# Minibinder design review: an Entamoeba flavin reductase-like protein

The target was a flavin reductase-like domain-containing protein from Entamoeba.

Target sequence: MNSVLINKDTASRIINHGPVVMITAYDEENQRTTGMTCQWNMPLSRVSVAVKMGASSYTSKCILKTKKFVINVPTKEILESVRFFGKHHGNDVDKFKETGLHLKQCSTPSFGNLLIAETVCQIELTLDRIIEETDGSKLLIGLVEACWADPKFFKDGSYTYTSKTEEKYLTLHHFGGDNFGISHPL

Starting binder: QHKYDVSGLSSKEILDLMEKYAEMVKSGELEELIKNDPDYEELMKFARGFANDVSDNILFNGDVPLDDPARRKYMQDLLEDFLDKNGEYVLAHQ

Predicted starting complex, target first:
């Protein structure tokens, strides 16, 4: 993947089709980037998105401290890394060392290295507000600061996928249980 | 009211049992154990749902500690529900 800066008002289209994403944030306590796999995400407007996180999620703790996070959109090529990020606690392991994924510097210098280089798209977010549910889980609402996409696969506000696109470059979707799927164009 | 109470187990012990029984479902081992039960279709429906729920908990909750009260309650309820339906088979098979 080779993502480049794009118009930030396309953020809603990056996640509009309901992909599984990887959320990254800086972990001040361990002085490294951490992250987690997230299924429940949605666009809210051209400039805002929401993600749902568990009550005691370690990544959400890091977001609450720094007020900064990135939504990274993986493809099938890194499915095993997507599984790893969902299964392990960020305080217990360095998920980037364990998976071999690489970090890139965000467009805004104060965000640091939160972009996952192997993902097709990335959205840089400032935490705007939190809605807490009765079970303690949190809806985190972020304001879009910048967007990145690989122009081979996302261009002019749309994924460029065709029937000839190799499956390893298609975004991931969770079908329940162990079932991950890919999105094919009609 | 559950037939089997797992509240005395650690959260890790609960997770280990959930993984063990989910694997029995996925491998077909549970289906072979229950194939002659008159409620076979209902038992397998619950077992497949259980295996999916175990996978969801493992694949998307790594950042939440096992002993987090909500996560532990969910895992305990899930395992106890499974044992209410399939406990006679899986506990005797050990």

Every structure and binding effect described here was computed, not measured.

## Glutamate in place of Asp56

The first variant put glutamate in place of Asp56, in the binder's third helix. The starting design had no reliable placement on the target, so the aspartate's contacts were unknown. The mutation was predicted to benefit binding. Glu56 lay against target His174 and Gly177 and hydrogen-bonded to the Gly177 backbone, probably brought within reach by its extra methylene. This variant became the parent.

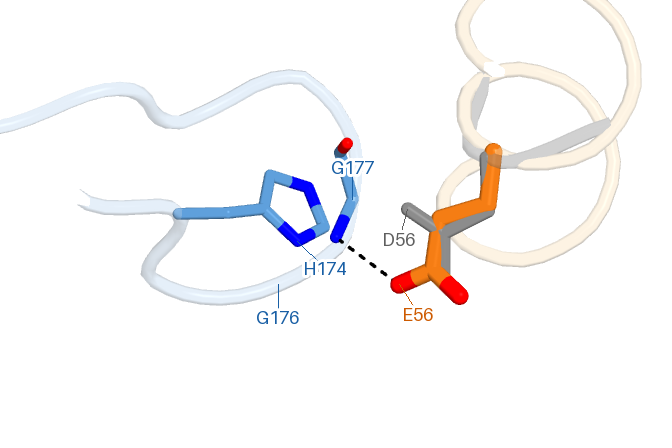
Binder Asp56 (gray) and its glutamate replacement (orange), with target His174, Gly176 and Gly177 (blue). Dashes in these pictures mark polar contacts in a single prediction; the text counts only contacts that most of the models share.

## Aspartate in place of Ser55, asparagine in place of Val64

Aspartate replaced Ser55, which touched target Gly177 and Asp178, and asparagine replaced Val64, a loop residue resting on target Ser56 and Ser57. The double mutant was expected to bind more avidly than the parent, and both mutations were kept.

Asp55 retained serine's neighbors. Asn64 touched target Gly54 and Ser56 and hydrogen-bonded to the backbone of Ser56 and Ser57. Binder Asp63 gained hydrogen bonds to target Ser57 and the Tyr58 backbone, while binder Lys26 lost its salt bridge to target Asp178. An amide plausibly suited this polar target loop better than valine, but neither mutation could be credited alone.

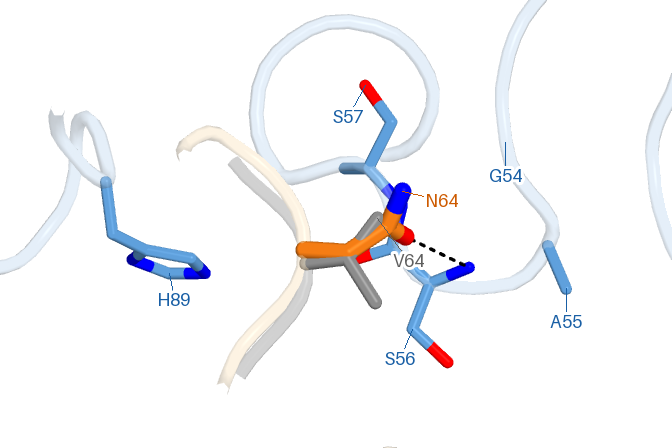
Asparagine in place of Val64, with target Gly54, Ala55, Ser56, Ser57 and His89.

## Tryptophan in place of Asp55, isoleucine in place of Leu59

Tryptophan replaced Asp55, beside target Gly177 and Asp178, and isoleucine replaced Leu59, which leaned on target Arg83, Asp178 and Phe180. Predicted affinity was far lower than the parent's, and no dependable complex emerged. Either the bulky indole or the reshaped aliphatic side chain might have spoiled the fit. Neither was kept.

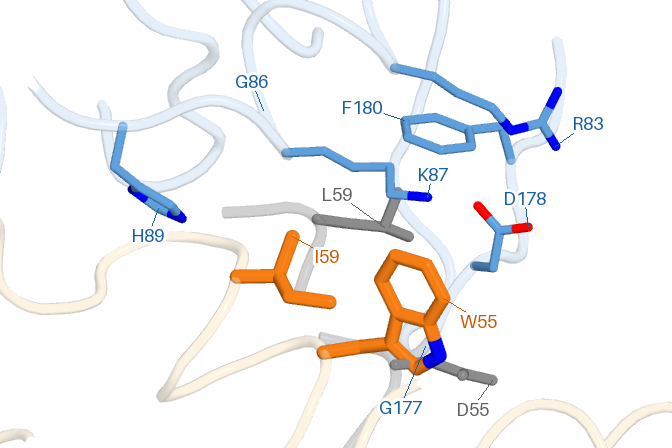
Tryptophan and isoleucine in place of Asp55 and Leu59, with target residues including Arg83, Gly177, Asp178 and Phe180.

## Asparagine in place of Asp55

Asparagine in place of Asp55 removed the charge from the side chain touching target Gly177 and Asp178. Modeling suggested that this greatly loosened binding, leaving the binder without a settled position. The contacts did not explain why, since removing an acid beside another acid would ordinarily ease repulsion. Asp55 stayed.

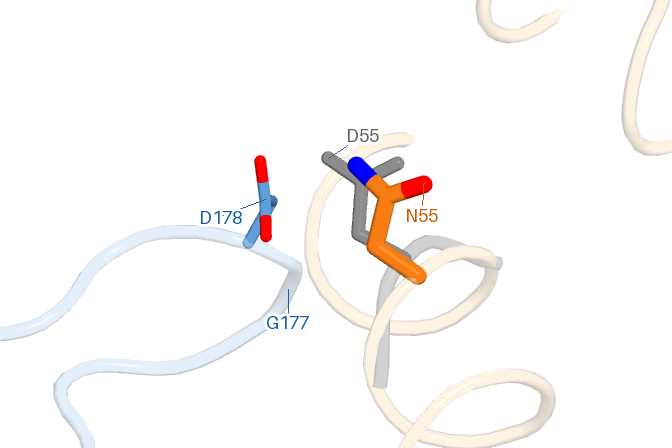
Asparagine in place of Asp55, with target Gly177 and Asp178.

## Alanine in place of Ile58

Binder Ile58 rested against target Lys87. With alanine in its place, the binder was predicted to grip the target far worse. Ala58 only grazed target Gly86 and Lys87, and binder Asn64 lost contact with target Gly54. A methyl group was probably too small to cover the lysine's hydrocarbon stem. Ile58 was retained.

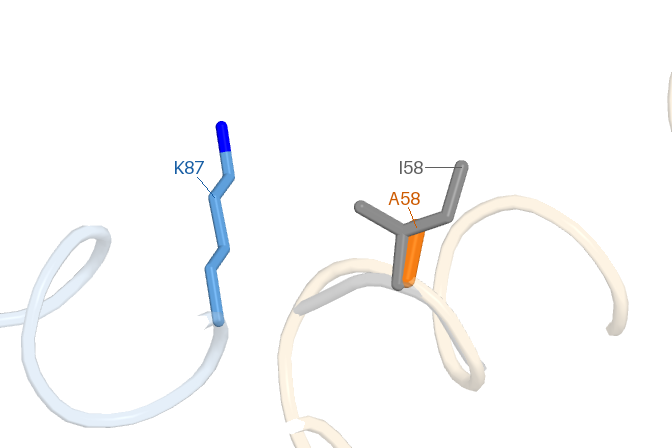
Alanine in place of Ile58, with target Lys87.

## Aspartate in place of Glu56

Aspartate returned in place of Glu56, which touched target His174, Gly176 and Gly177 and hydrogen-bonded to the Gly177 backbone. The reversion was predicted to be highly detrimental to binding and gave no reliable placement. With charge unchanged, this again pointed to side-chain reach. Glu56 stayed.

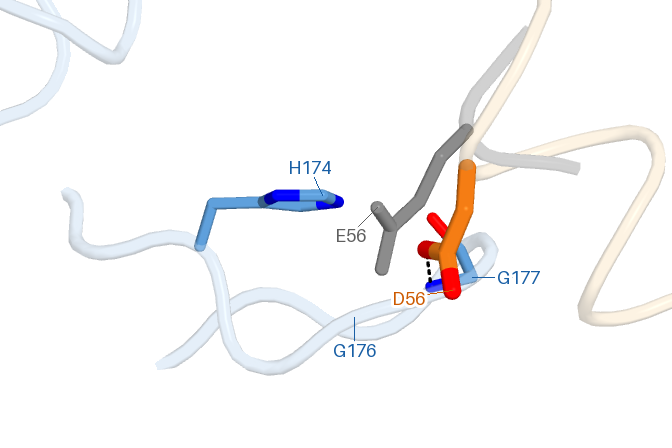
Aspartate in place of Glu56, with target His174, Gly176 and Gly177.

## Serine in place of Asn52

Serine replaced Asn52, a third-helix residue contacting target Gly177. The mutant was expected to bind far less avidly than the parent and was dropped. It had no well-defined bound arrangement, a loss that asparagine's modest contact did not readily explain.

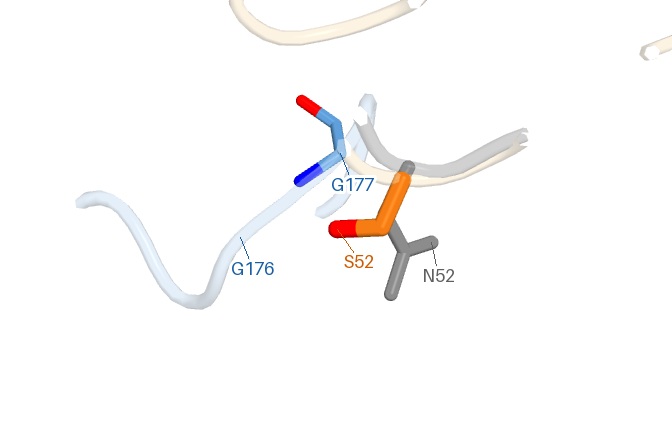
Serine in place of Asn52, overlaid on the parent's pose, with target Gly176 and Gly177.

## Isoleucine in place of Leu59

This variant carried only isoleucine in place of Leu59, the neighbor of target Arg83, Asp178 and Phe180. Its computed affinity was far below the parent's, and its position on the target was uncertain. Isoleucine branches closer to the backbone, which may have disturbed the packing or the helix. This mutation could thus account for the earlier loss alongside Trp55, leaving tryptophan's own effect unknown. Leu59 was retained.

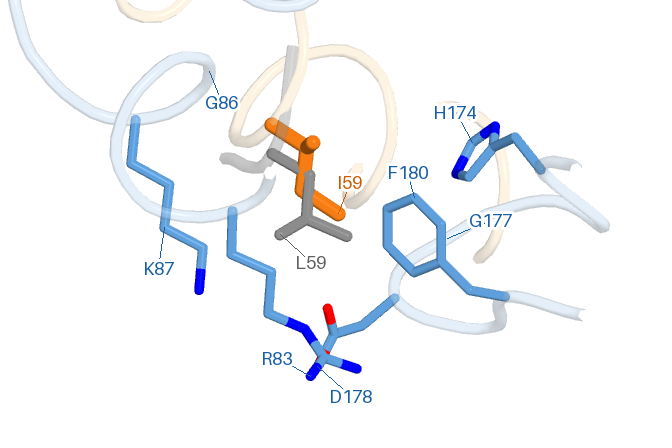
Isoleucine in place of Leu59, with target residues including Arg83, Asp178 and Phe180.

## Aspartate in place of Asn61

Aspartate replaced Asn61, a loop residue that only brushed target Gly86. Modeling suggested much looser binding than the parent's, with no trustworthy complex. So faint a contact explained little, though the new charge might have been poorly accommodated in the loop. Asn61 stayed.

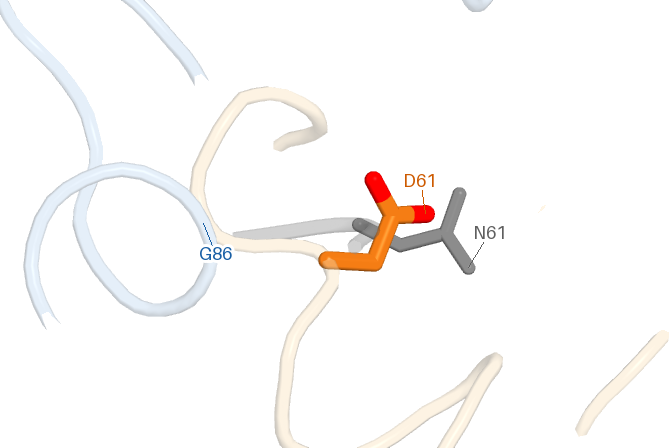
Aspartate in place of Asn61, overlaid on the parent's pose, with target Gly86.

## Tyrosine in place of Asp63

Tyrosine replaced binder Asp63. On the target, the aspartate touched Met36 and Tyr58, formed a salt bridge with Lys95, and hydrogen-bonded to the Ser57 and Thr59 side chains and the backbone of Tyr58, Thr59 and Gly90. Its own backbone bonded to target Tyr58 and His89.

With tyrosine, the binder was predicted to grip far worse and could not be placed reliably. A large, neutral ring probably could neither fit this polar pocket nor replace the carboxylate's bonds. Asp63 was retained.

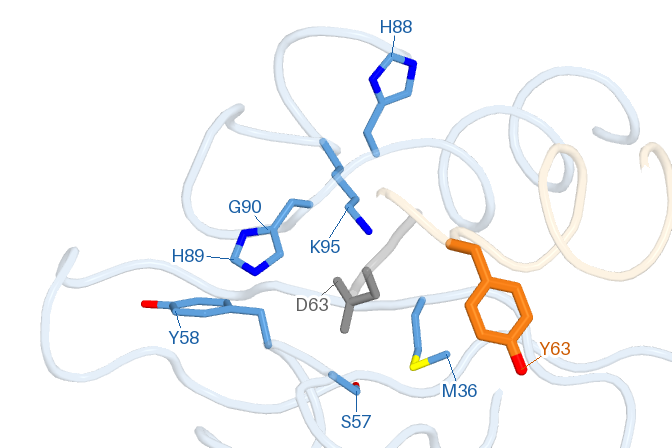
Tyrosine in place of Asp63, overlaid on the parent's pose, with target residues including Met36, Ser57, Tyr58 and Lys95.

## Aspartate in place of Pro65

Binder Pro65 lay against target His89. Aspartate in its place was predicted to benefit binding. Asp65 hydrogen-bonded to His89, formed a salt bridge with target Lys61, and touched target Ser56, bonding to it through the binder backbone. Binder Asn52, Glu56 and Leu59 eased away from target Gly177, Gly176 and Asp178, respectively. The new polar bonds likely outweighed those losses, as proline offers neither a polar side chain nor a backbone NH. This variant became the parent.

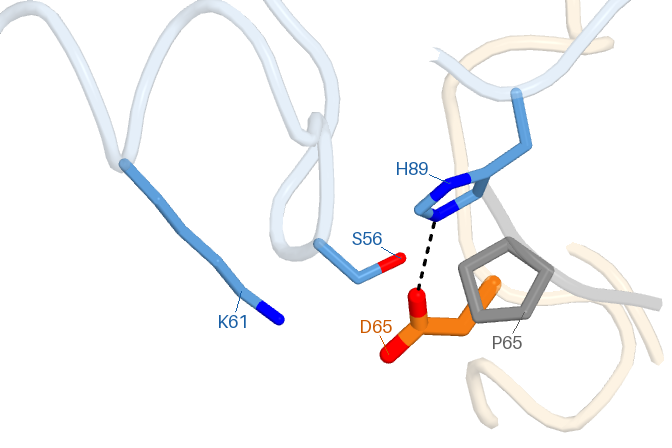
Aspartate in place of Pro65, with target Ser56, Lys61 and His89.

## Alanine in place of Asn52

Alanine replaced Asn52, which now only skimmed target Gly176, Gly177 and Asn179. The mutant was expected to bind about as the parent did and was not adopted. Ala52 grazed Gly177, and binder Asp65 lost its salt bridge to target Lys61, suggesting that the bridge was dispensable. The contrast with serine might have reflected alanine's greater helix propensity or the changed parent.

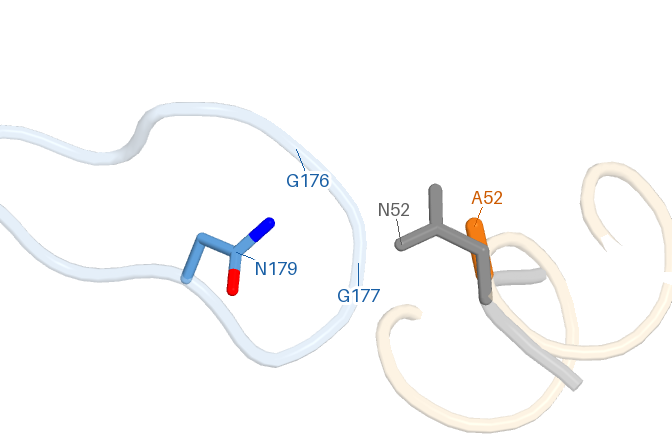
Alanine in place of Asn52, with target Gly176, Gly177 and Asn179.

## Phenylalanine in place of Asn57

Phenylalanine replaced binder Asn57, a third-helix residue with no persistent target contact. Predicted affinity was higher than the parent's, and the mutation was carried forward. Phe57 made no lasting target contact either, but binder Asp63 gained a backbone-to-backbone hydrogen bond with target His88. The effect was presumably indirect, perhaps a steadying of the helix and the loop after it.

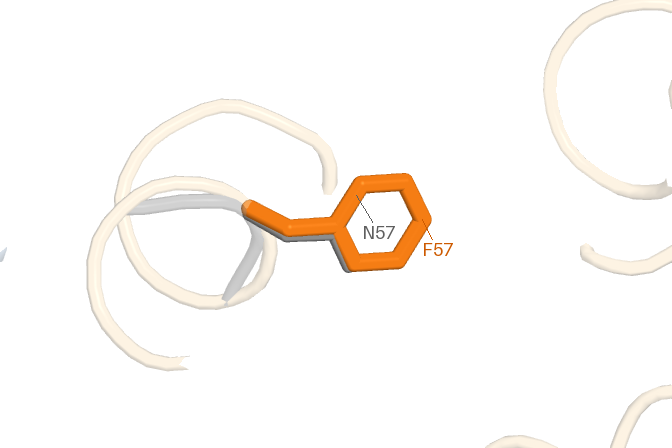
Phenylalanine in place of Asn57, with no target residue near enough to draw.

## Glutamate in place of Asn52

Glutamate replaced Asn52, still only lightly touching target Gly176, Gly177 and Asn179. The modeled complex suggested essentially unchanged binding. Glu52 settled against Gly177 but added no hydrogen bond or salt bridge, so the closer contact apparently offered little. The parent stood.

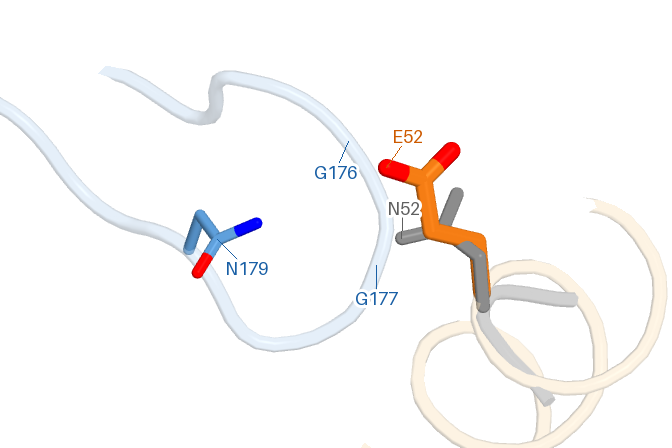
Glutamate in place of Asn52, with target Gly176, Gly177 and Asn179.

## Aspartate in place of Lys45

Binder Lys45, earlier in the third helix, had no consistent target contact. With aspartate in its place, the binder was predicted to grip about the same. Asp45 also stayed clear of the target, probably too distant for the charge reversal to matter. Lys45 was retained.

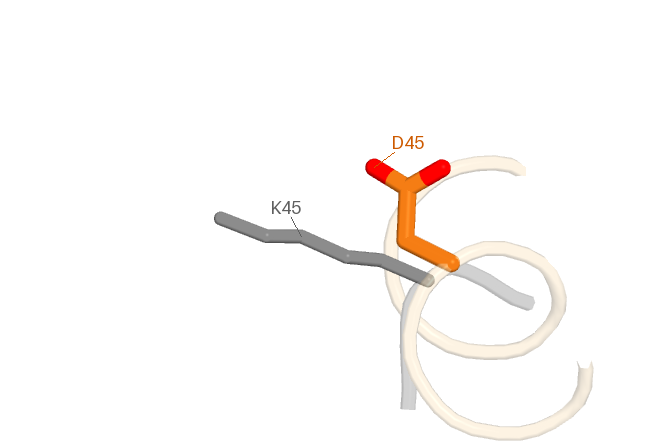
Aspartate in place of Lys45, with no target residue near enough to draw.

## Glutamine in place of Asn64

Glutamine replaced Asn64, which touched target Ser56 and Ser57 and hydrogen-bonded to the Ser57 backbone. The mutation was predicted to be neutral for binding. Gln64 touched target Gly54, Ser56 and Ser57 and bonded to the target's Ala55 backbone instead, while binder Asp55 lost contact with target Gly177. The longer amide seemingly traded one backbone partner for another. Asn64 stayed.

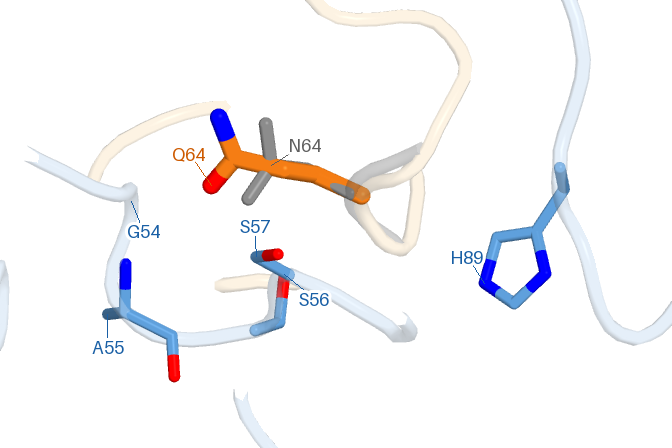
Glutamine in place of Asn64, with target Gly54, Ala55, Ser56, Ser57 and His89.

## The final design

The best design was the Phe57 variant, which also carried Asp55, Glu56, Asn64 and Asp65. It was predicted to bind far better than the starting design, through a confidently modeled interface.

Final binder: QHKYDVSGLSSKEILDLMEKYAEMVKSGELEELIKNDPDYEELMKFARGFANDVDEFILFNGDNDLDDPARRKYMQDLLEDFLDKNGEYVLAHQ

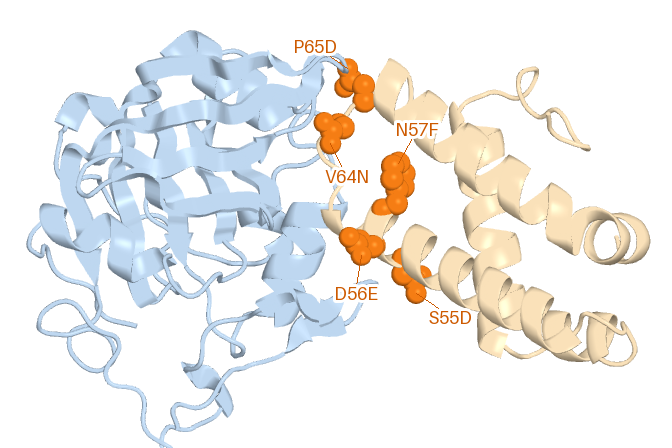
The final complex, with the target pale blue, the binder pale orange and side chains that differ from the start as orange spheres.

## What this target wants from a binder

The predictions favored a helix end followed by a polar, acidic loop. In that loop, binder Asp63 supplied a small carboxylate to the pocket around target Ser57, Thr59, Gly90 and Lys95. Binder position 64 accepted either amide for bonding to target backbone, and position 65 favored aspartate over proline beside target Ser56 and His89. Binder Gly62 bonded to the backbone of target Gly86 and His89, and binder Asp68 to target Ser56, though neither was varied.

Along the binder helix, the predictions favored aspartate at 55, glutamate at 56 to reach target Gly177, isoleucine at 58 against target Lys87, and leucine at 59 against target Arg83 and Phe180. Binder Phe57 appeared to help indirectly, while Phe60, never varied, lay against target Thr37, Gln39 and His174. Binder position 45 tolerated aspartate, and 52 tolerated alanine or glutamate in later parents.

The binder mutations to avoid, by these predictions, were shorter side chains at 56 or 58, serine at 52, asparagine at 55, isoleucine at 59, aspartate at 61 and tyrosine at 63. Even conservative substitutions in this stretch could carry a large predicted cost.